Interviewer: The binder covers a mostly helical face of HPr, a phosphocarrier protein from Borreliaceae, where hydrophobic side chains lie among charged ones.

The target sequence is: MVKKEATIKAINGLHVRPASTFVKRAKEYISDVSIEADGKSVSGKSLFRLQTLELSVGKKLLVCADGADEERAANELAELIESFKE

The starting nanobody, numbered sequentially, is: QVQLVESGGGLVQAGGSLRLSCAASGYTFSIYDMGWYRQAPGKERELVAGIILSDGSTYYADSVKGRFTISRDNAKNTVYLQMNSLKPEDTAVYYCAALTENDSDFAYWGQGTQVTVSS

Backbone model:
């Protein structure tokens, strides 16, 4: 399992549109993907569950990947999260 | 395929109550996470309340905790949102959404039902 920290840069947080983009990318990896924030952990491959974290701008989270491609998944997904601007 | 139909919206005085319903068809209700979203004019669509299939837990946005209650009736494939102590800022179009573990884009969405709270 690999854990990678990311900070929400999007002004509107990880709302439906960027969350959907994240989930689509996360499903391309073999690894199980989860997001940890505020003492909670949810599947990063579930659009609904991801939104329950209420990820607003400036919030820090952990991208957790466990599987054959865990290092690449954690790194690339953390970069994706920080790439959302709006 | 899944179809969602919302009902129960309308005009209500501040402090009043409404009960929204979302009837789902196409699959058994027990295989979906279900949620209510709302969108006020000029604002982003936000998750208001949800029921998570895997552990049965509920979620509420901070702005509605203690006032709104989500529930479900599996026999009718219906999710309810009981909205009490309504405020003008609750005015929005309310959308029902359903997701399976396999969905990665766009939840299944209803058409929306308007809730208007007058002061």
């Amino acid at each position: 399992m690999v854990k990678k920290e990311a900070t929400i840069k999007a002004i509107n947080g990880l709302h439906v549109r960027p969350a959907s983009t994240f989930v689509k990318r996360a499903k391309e990896y073999i690894s199980d993907v989860s997001i940890e924030a505020d003492g909670k952990s949810v599947s990063g491959k579930s659009l609904f569950r991801l939104q329950t974290l209420e990820l607003s701008v400036g919030k820090k989270l952990l991208v957790c990947a466990d599987g054959a491609d865990e290092e690449r998944a954690a790194n690339e997904l953390a970069e994706l999260i920080e790439s959302f601007k709006e | 395929q899944v179809q969602l139909v919302e009902s129960g919206g309308g005009l209500v005085q501040a402090g009043g109550s409404l009960r929204l319903s979302c009837a789902a068809s196409g699959y058994t209700f027990s295989i979906y996470d279900m949620g209510w979203y709302r969108q006020a004019p000029g604002k982003e669509r936000e998750l208001v309340a949800g029921i998570i299939l895997s552990d049965g837990s509920t979620y509420y946005a901070d702005s509605v905790k203690g006032r709104f209650t989500i529930s479900r009736d599996n026999a009718k494939n219906t999710v309810y949102l009981q909205m009490n102590s309504l405020k003008p800022e609750d005015t929005a179009v309310y959308y029902c959404a359903a997701l399976t573990e396999n969905d990665s884009d766009f939840a299944y969405w209803g058409q929306g039902t308007q809730v208007t709270v007058s002061s």

How does it sit?

Designer: Its framework and CDR loops surround target Phe48, while CDR3 also reaches the helix carrying target Lys24 and Lys27. All structures and shifts in binding here are computed predictions, unchecked by measurement.

Interviewer: What do S104D and D105A do in CDR3?

Designer: Together they are expected to hurt. Binder Ser104 rests against target Val23, Lys24 and Lys27, while binder Asp105 hydrogen-bonds to Ser20 and pairs with Lys24. The variant has no reliable placement, and either replacement could be responsible.

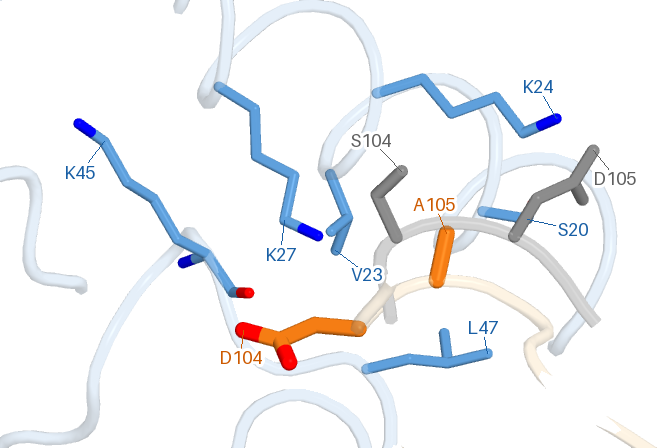
S104D and D105A near target Ser20, Val23, Lys24 and Lys27, with old side chains gray, new ones orange and target residues blue. Dashes in these pictures mark polar contacts in a single prediction; a bond that most other predictions lack is treated as absent in the text.

Interviewer: And G35D, in CDR1?

Designer: That is expected to hurt, leaving the pose uncertain. Binder Gly35 grazes target Phe48, so aspartate probably brings unwelcome bulk and charge beside the ring.

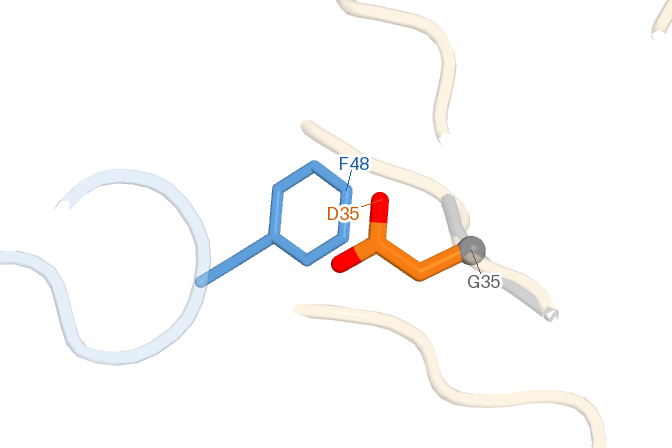
G35D overlaid on the earlier pose, beside target Phe48.

Interviewer: What about L99F, in CDR3?

Designer: It is expected to help and becomes the current lead. Like leucine, phenylalanine contacts target Leu47 and Phe48, perhaps filling that hydrophobic patch better. The gain comes despite binder Ser104 loosening from the lysines and Asp105 losing its bond to Ser20.

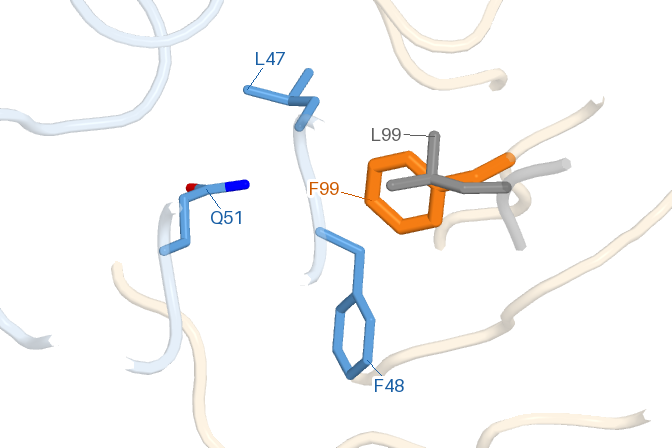
L99F with target Leu47, Phe48 and Gln51.

Interviewer: Y59R, in CDR2?

Designer: We expect it to hurt badly. Binder Tyr59 lies against target Thr52 and Glu54, hydrogen-bonding to the latter. Arginine might seem a natural partner for glutamate, but no dependable pose emerges, suggesting the broad ring matters more.

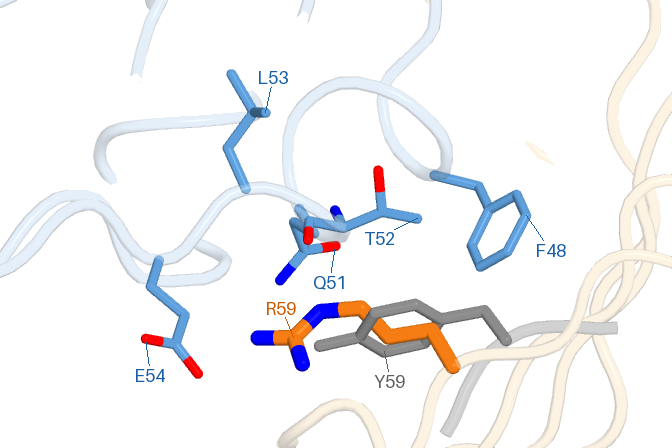
Y59R near target Thr52 and Glu54.

Interviewer: G50Y, also in CDR2?

Designer: It is expected to hurt greatly. Binder Gly50 just brushes target Phe48, and with tyrosine the complex cannot be placed with confidence. There is probably no room.

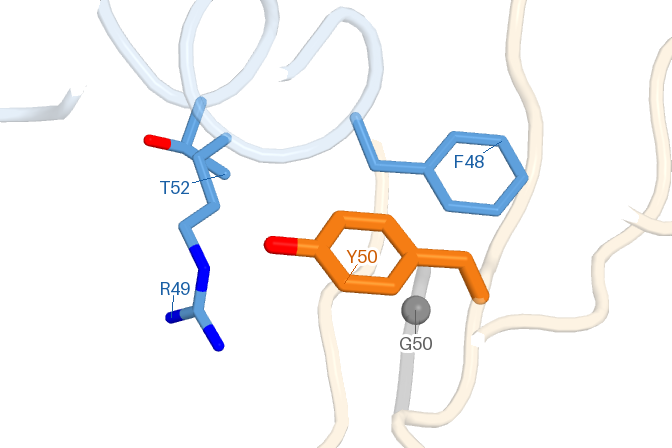
G50Y near target Phe48, Arg49 and Thr52.

Interviewer: How about I51D with I52V, along that loop?

Designer: They are expected to make little difference and are not kept. Binder position 51 stays marginal, while 52 switches from target Arg49 to Phe48. Binder Asp33 loses both those partners, but Asp55 picks up Arg49 and CDR3 gains hydrogen bonds, so the changes may cancel.

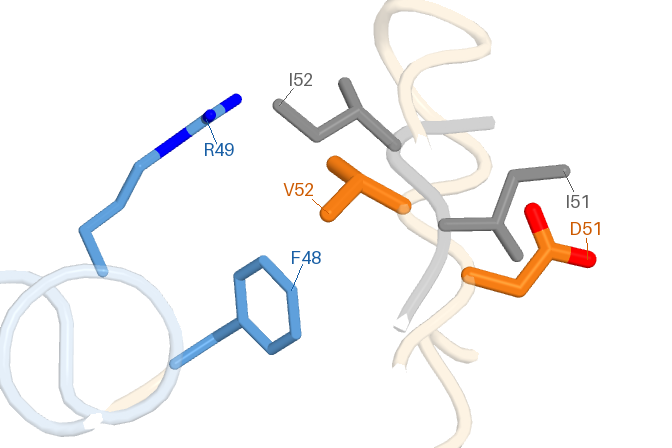
I51D and I52V beside target Phe48 and Arg49.

Interviewer: G50S with S104R?

Designer: This pair is expected to hurt severely, with no trustworthy pose. Serine may crowd target Phe48, and arginine may be repelled by target Lys27, which binder Ser104 only skims. This variant cannot separate those effects.

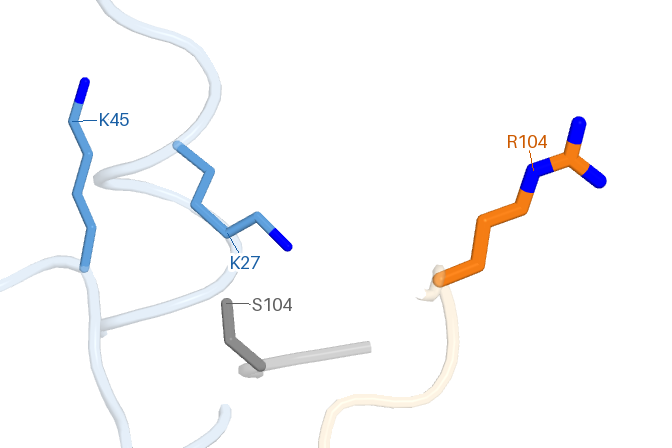
S104R overlaid on the earlier pose, near target Lys27 and Lys45.

Interviewer: What does D105S do?

Designer: It is expected to help, and it carries forward. Serine keeps aspartate's packing on target Val23 and Lys24 and adds a backbone hydrogen bond to Ser20. Aspartate's starting salt bridge is already absent in the current lead, so a small, neutral, polar residue may fit more easily.

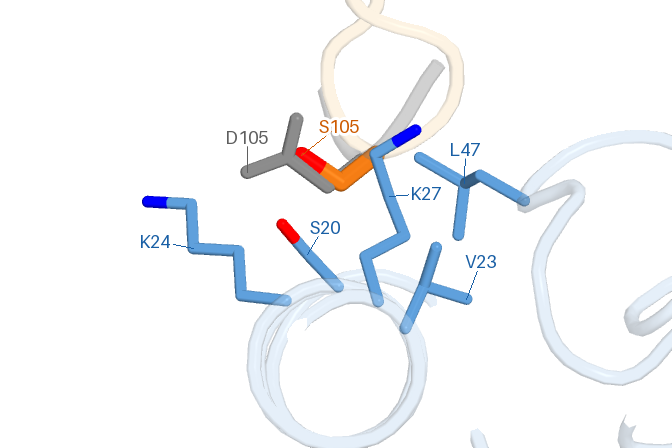
D105S with target Ser20, Val23 and Lys24.

Interviewer: And D33L in CDR1, with S104E?

Designer: The combination is expected to help, and both stay. Binder Leu33 keeps contact with target Phe48 but gives up aspartate's salt bridge to Arg49. Binder Glu104 takes over that bridge, trades serine's bond to the target Lys45 backbone for one to Ser46, and retains a backbone bond with target Leu47. Binder Asp103 also pairs with Lys27, though Ser105 loses its Ser20 bond. Moving the charge away from Phe48 may be the benefit, but neither replacement is isolated.

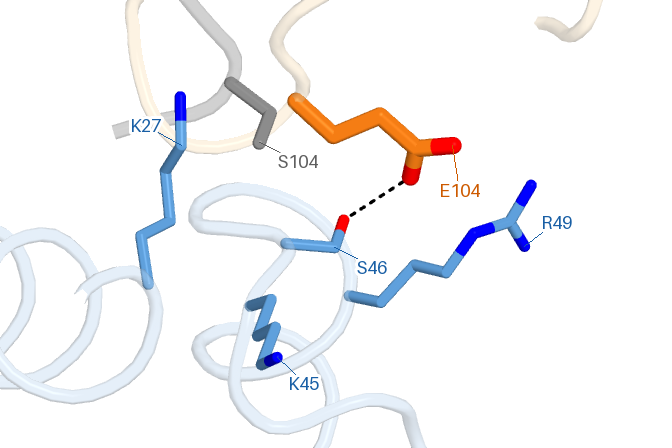
S104E with target Lys45, Ser46 and Arg49.

Interviewer: What about reverting with F99L and S105D?

Designer: That is expected to hurt considerably, and the pose becomes doubtful. It removes the ring against target Leu47 and Phe48, plus the serine that now touches Val23 and Lys27 and bonds backbone to backbone with Lys45. This agrees with their earlier individual gains.

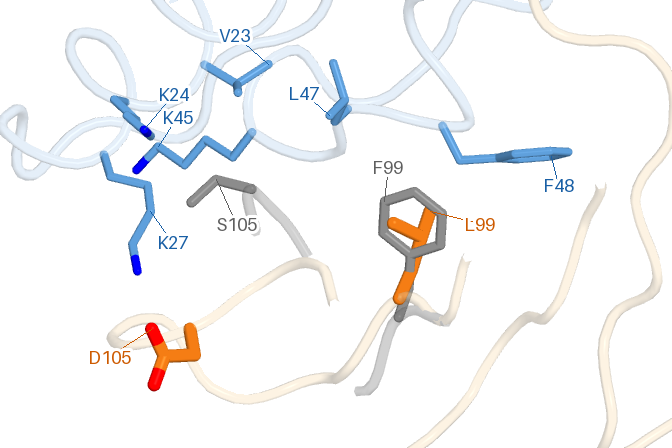
F99L and S105D overlaid on the earlier pose, near target Val23, Lys27, Leu47 and Phe48.

Interviewer: I52Q with Y59W?

Designer: They are expected to help, and both join the current lead. Binder Ile52 hardly reaches target Arg49, whereas glutamine hydrogen-bonds to it. Binder Trp59 covers Thr52 and Glu54, giving up tyrosine's Glu54 hydrogen bond and Phe48 contact. The new polar link, the wider ring or both could account for it.

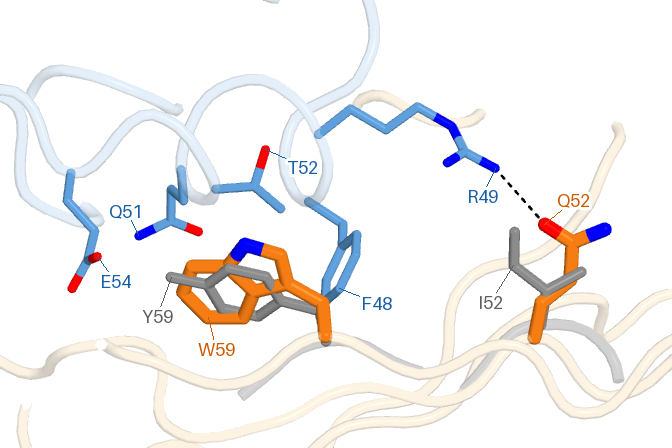
I52Q and Y59W with target Arg49, Thr52 and Glu54.

Interviewer: G50S on its own?

Designer: Even this is expected to hurt badly. With serine replacing the glycine beside target Phe48, no convincing pose remains. Apparently the space is too tight, or the binder backbone needs glycine.

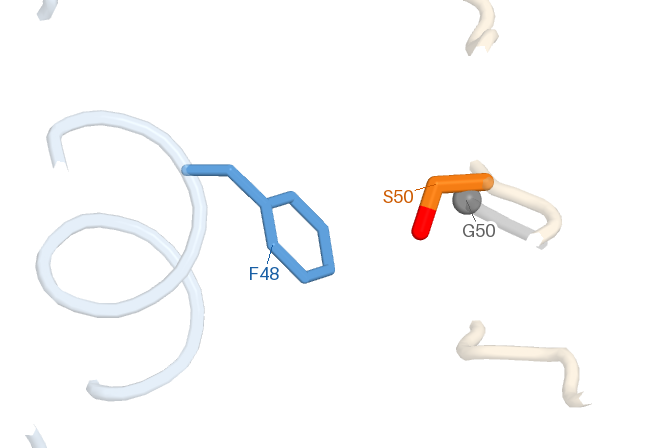
G50S beside target Phe48.

Interviewer: S105V?

Designer: Valine is expected to hurt a great deal. It keeps serine's packing on target Val23 and Lys27 and adds Lys24, yet binder Asp103 loses its Lys27 salt bridge and binder Leu47 leaves Thr52. The branched side chain may nudge the interface out of alignment.

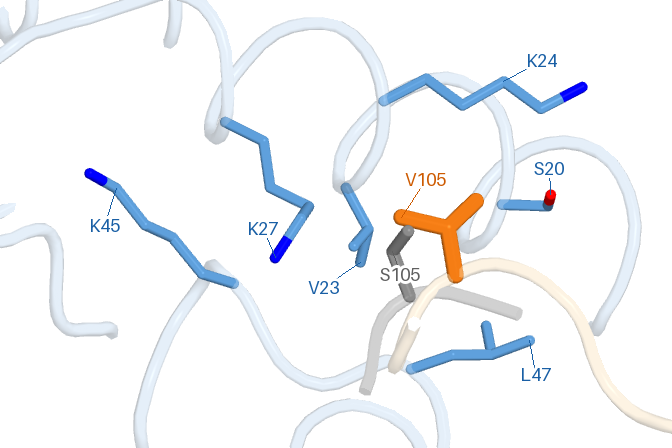
S105V with target Val23, Lys24 and Lys27.

Interviewer: W59H together with D103W?

Designer: We expect them to hurt heavily, and the placement is unreliable. Histidine offers less surface to target Thr52 and Glu54, while tryptophan cannot keep binder Asp103's salt bridge to Lys27. Either loss could matter.

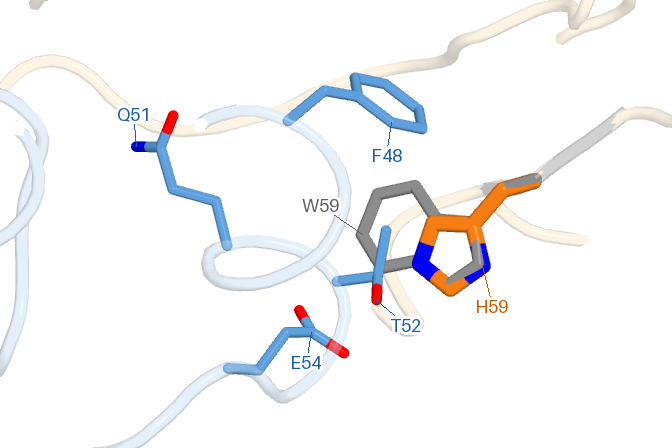
W59H overlaid on the earlier pose, near target Thr52 and Glu54.

Interviewer: F99W and S105T?

Designer: They are expected to hurt sharply. Binder Trp99 keeps target Phe48 but loses target Leu47, so it may be oversized. Binder Thr105 retains Val23 and Lys27 but is branched like valine, and the binder again loses its Leu47 contact with Thr52. The blame cannot be divided.

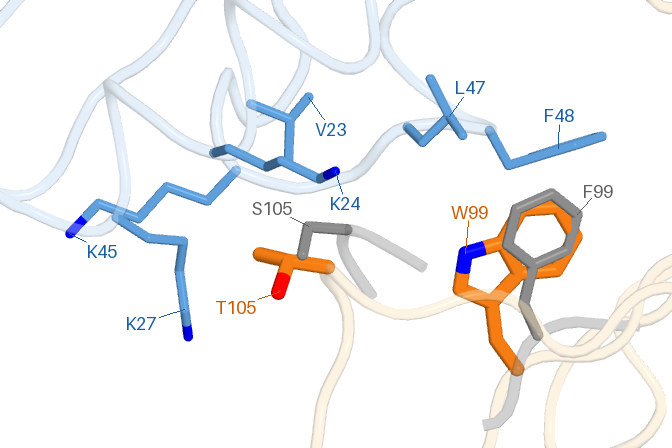
F99W and S105T near target Val23, Lys27, Leu47 and Phe48.

Interviewer: Q52Y with W59R?

Designer: This variant is expected to hurt substantially. Binder Tyr52 swaps the hydrogen bond to target Arg49 for packing on it and Phe48. Binder Arg59 touches Phe48 and Thr52 but forms no salt bridge with Glu54, which instead gains a backbone bond with binder Asp62. The new contacts apparently do not compensate.

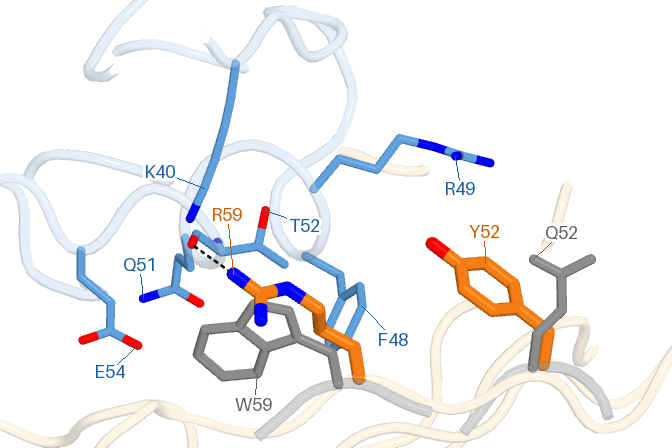
Q52Y and W59R with target Phe48, Arg49, Thr52 and Glu54.

Interviewer: G50S with D103E?

Designer: They are expected to hurt greatly, with no credible pose. Glutamate preserves the charge facing target Lys27, but G50S beside Phe48 is damaging alone, so we learn little about D103E.

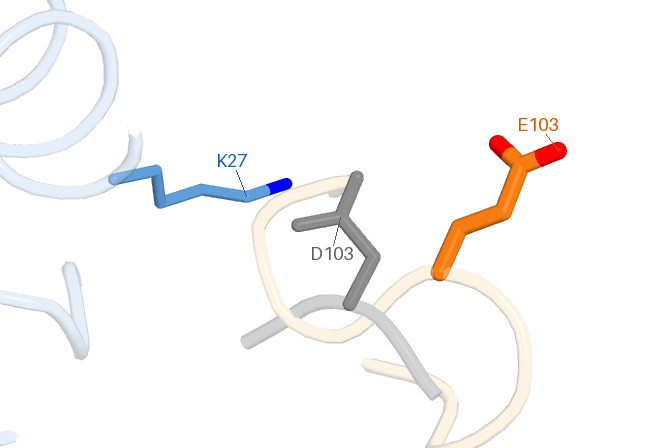
D103E overlaid on the earlier pose, beside target Lys27.

Interviewer: L33F and G50N?

Designer: The pair is expected to hurt markedly. Binder Phe33 adds target Leu47 to its Phe48 contact, and binder Asn50 presses on Phe48. The pose shifts, pulling framework Leu47 off target Phe48 and Thr52, and framework Arg45 off Val16. Crowding is plausible, though the replacements' roles are entangled.

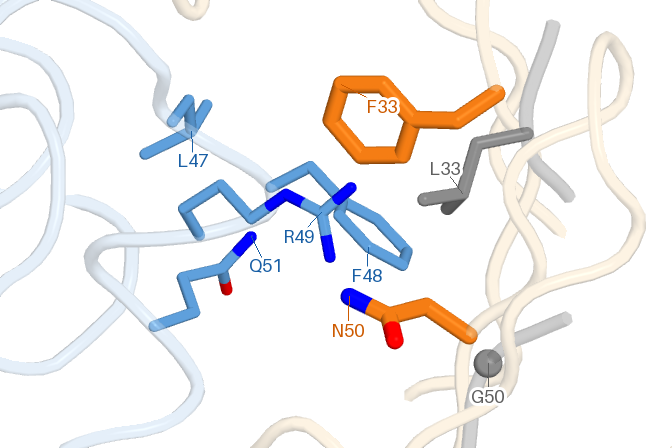
L33F and G50N near target Leu47, Phe48 and Arg49.

Interviewer: Which design comes out best overall?

Designer: The one carrying D33L, I52Q, Y59W, L99F, S104E and D105S. It has a confidently modelled interface and is predicted to bind far better than the start.

Its sequence is: QVQLVESGGGLVQAGGSLRLSCAASGYTFSIYLMGWYRQAPGKERELVAGIQLSDGSTWYADSVKGRFTISRDNAKNTVYLQMNSLKPEDTAVYYCAAFTENDESFAYWGQGTQVTVSS

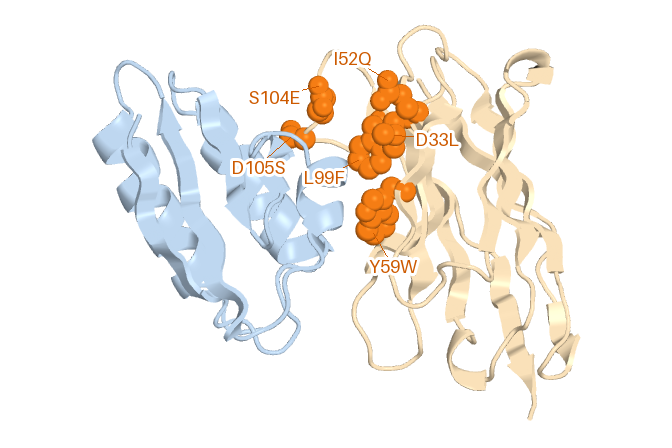
The final complex, with the target pale blue, the binder pale orange and side chains differing from the start as orange spheres.

Interviewer: So what does this target want?

Designer: The predictions favor hydrophobic cover around target Leu47 and Phe48, supplied by binder Leu33, Leu47 and Phe99, with glycine left at binder positions 35 and 50. Framework Tyr37, Arg45 and Trp109 cover target Val16, and Tyr37 hydrogen-bonds to Gln51.

At the edges, they favor a broad aromatic at binder position 59 over target Thr52 and Glu54, and small, unbranched serine at 105 against Val23. Binder Gln52, Asp103 and Glu104 provide polar partners for target Arg49, Lys27 and Ser46 respectively, though none is assessed alone.

Avoid crowding Phe48, putting arginine at 59 or adding branched bulk at 105. Extra local contact is not predicted to pay when the rest of the interface loosens.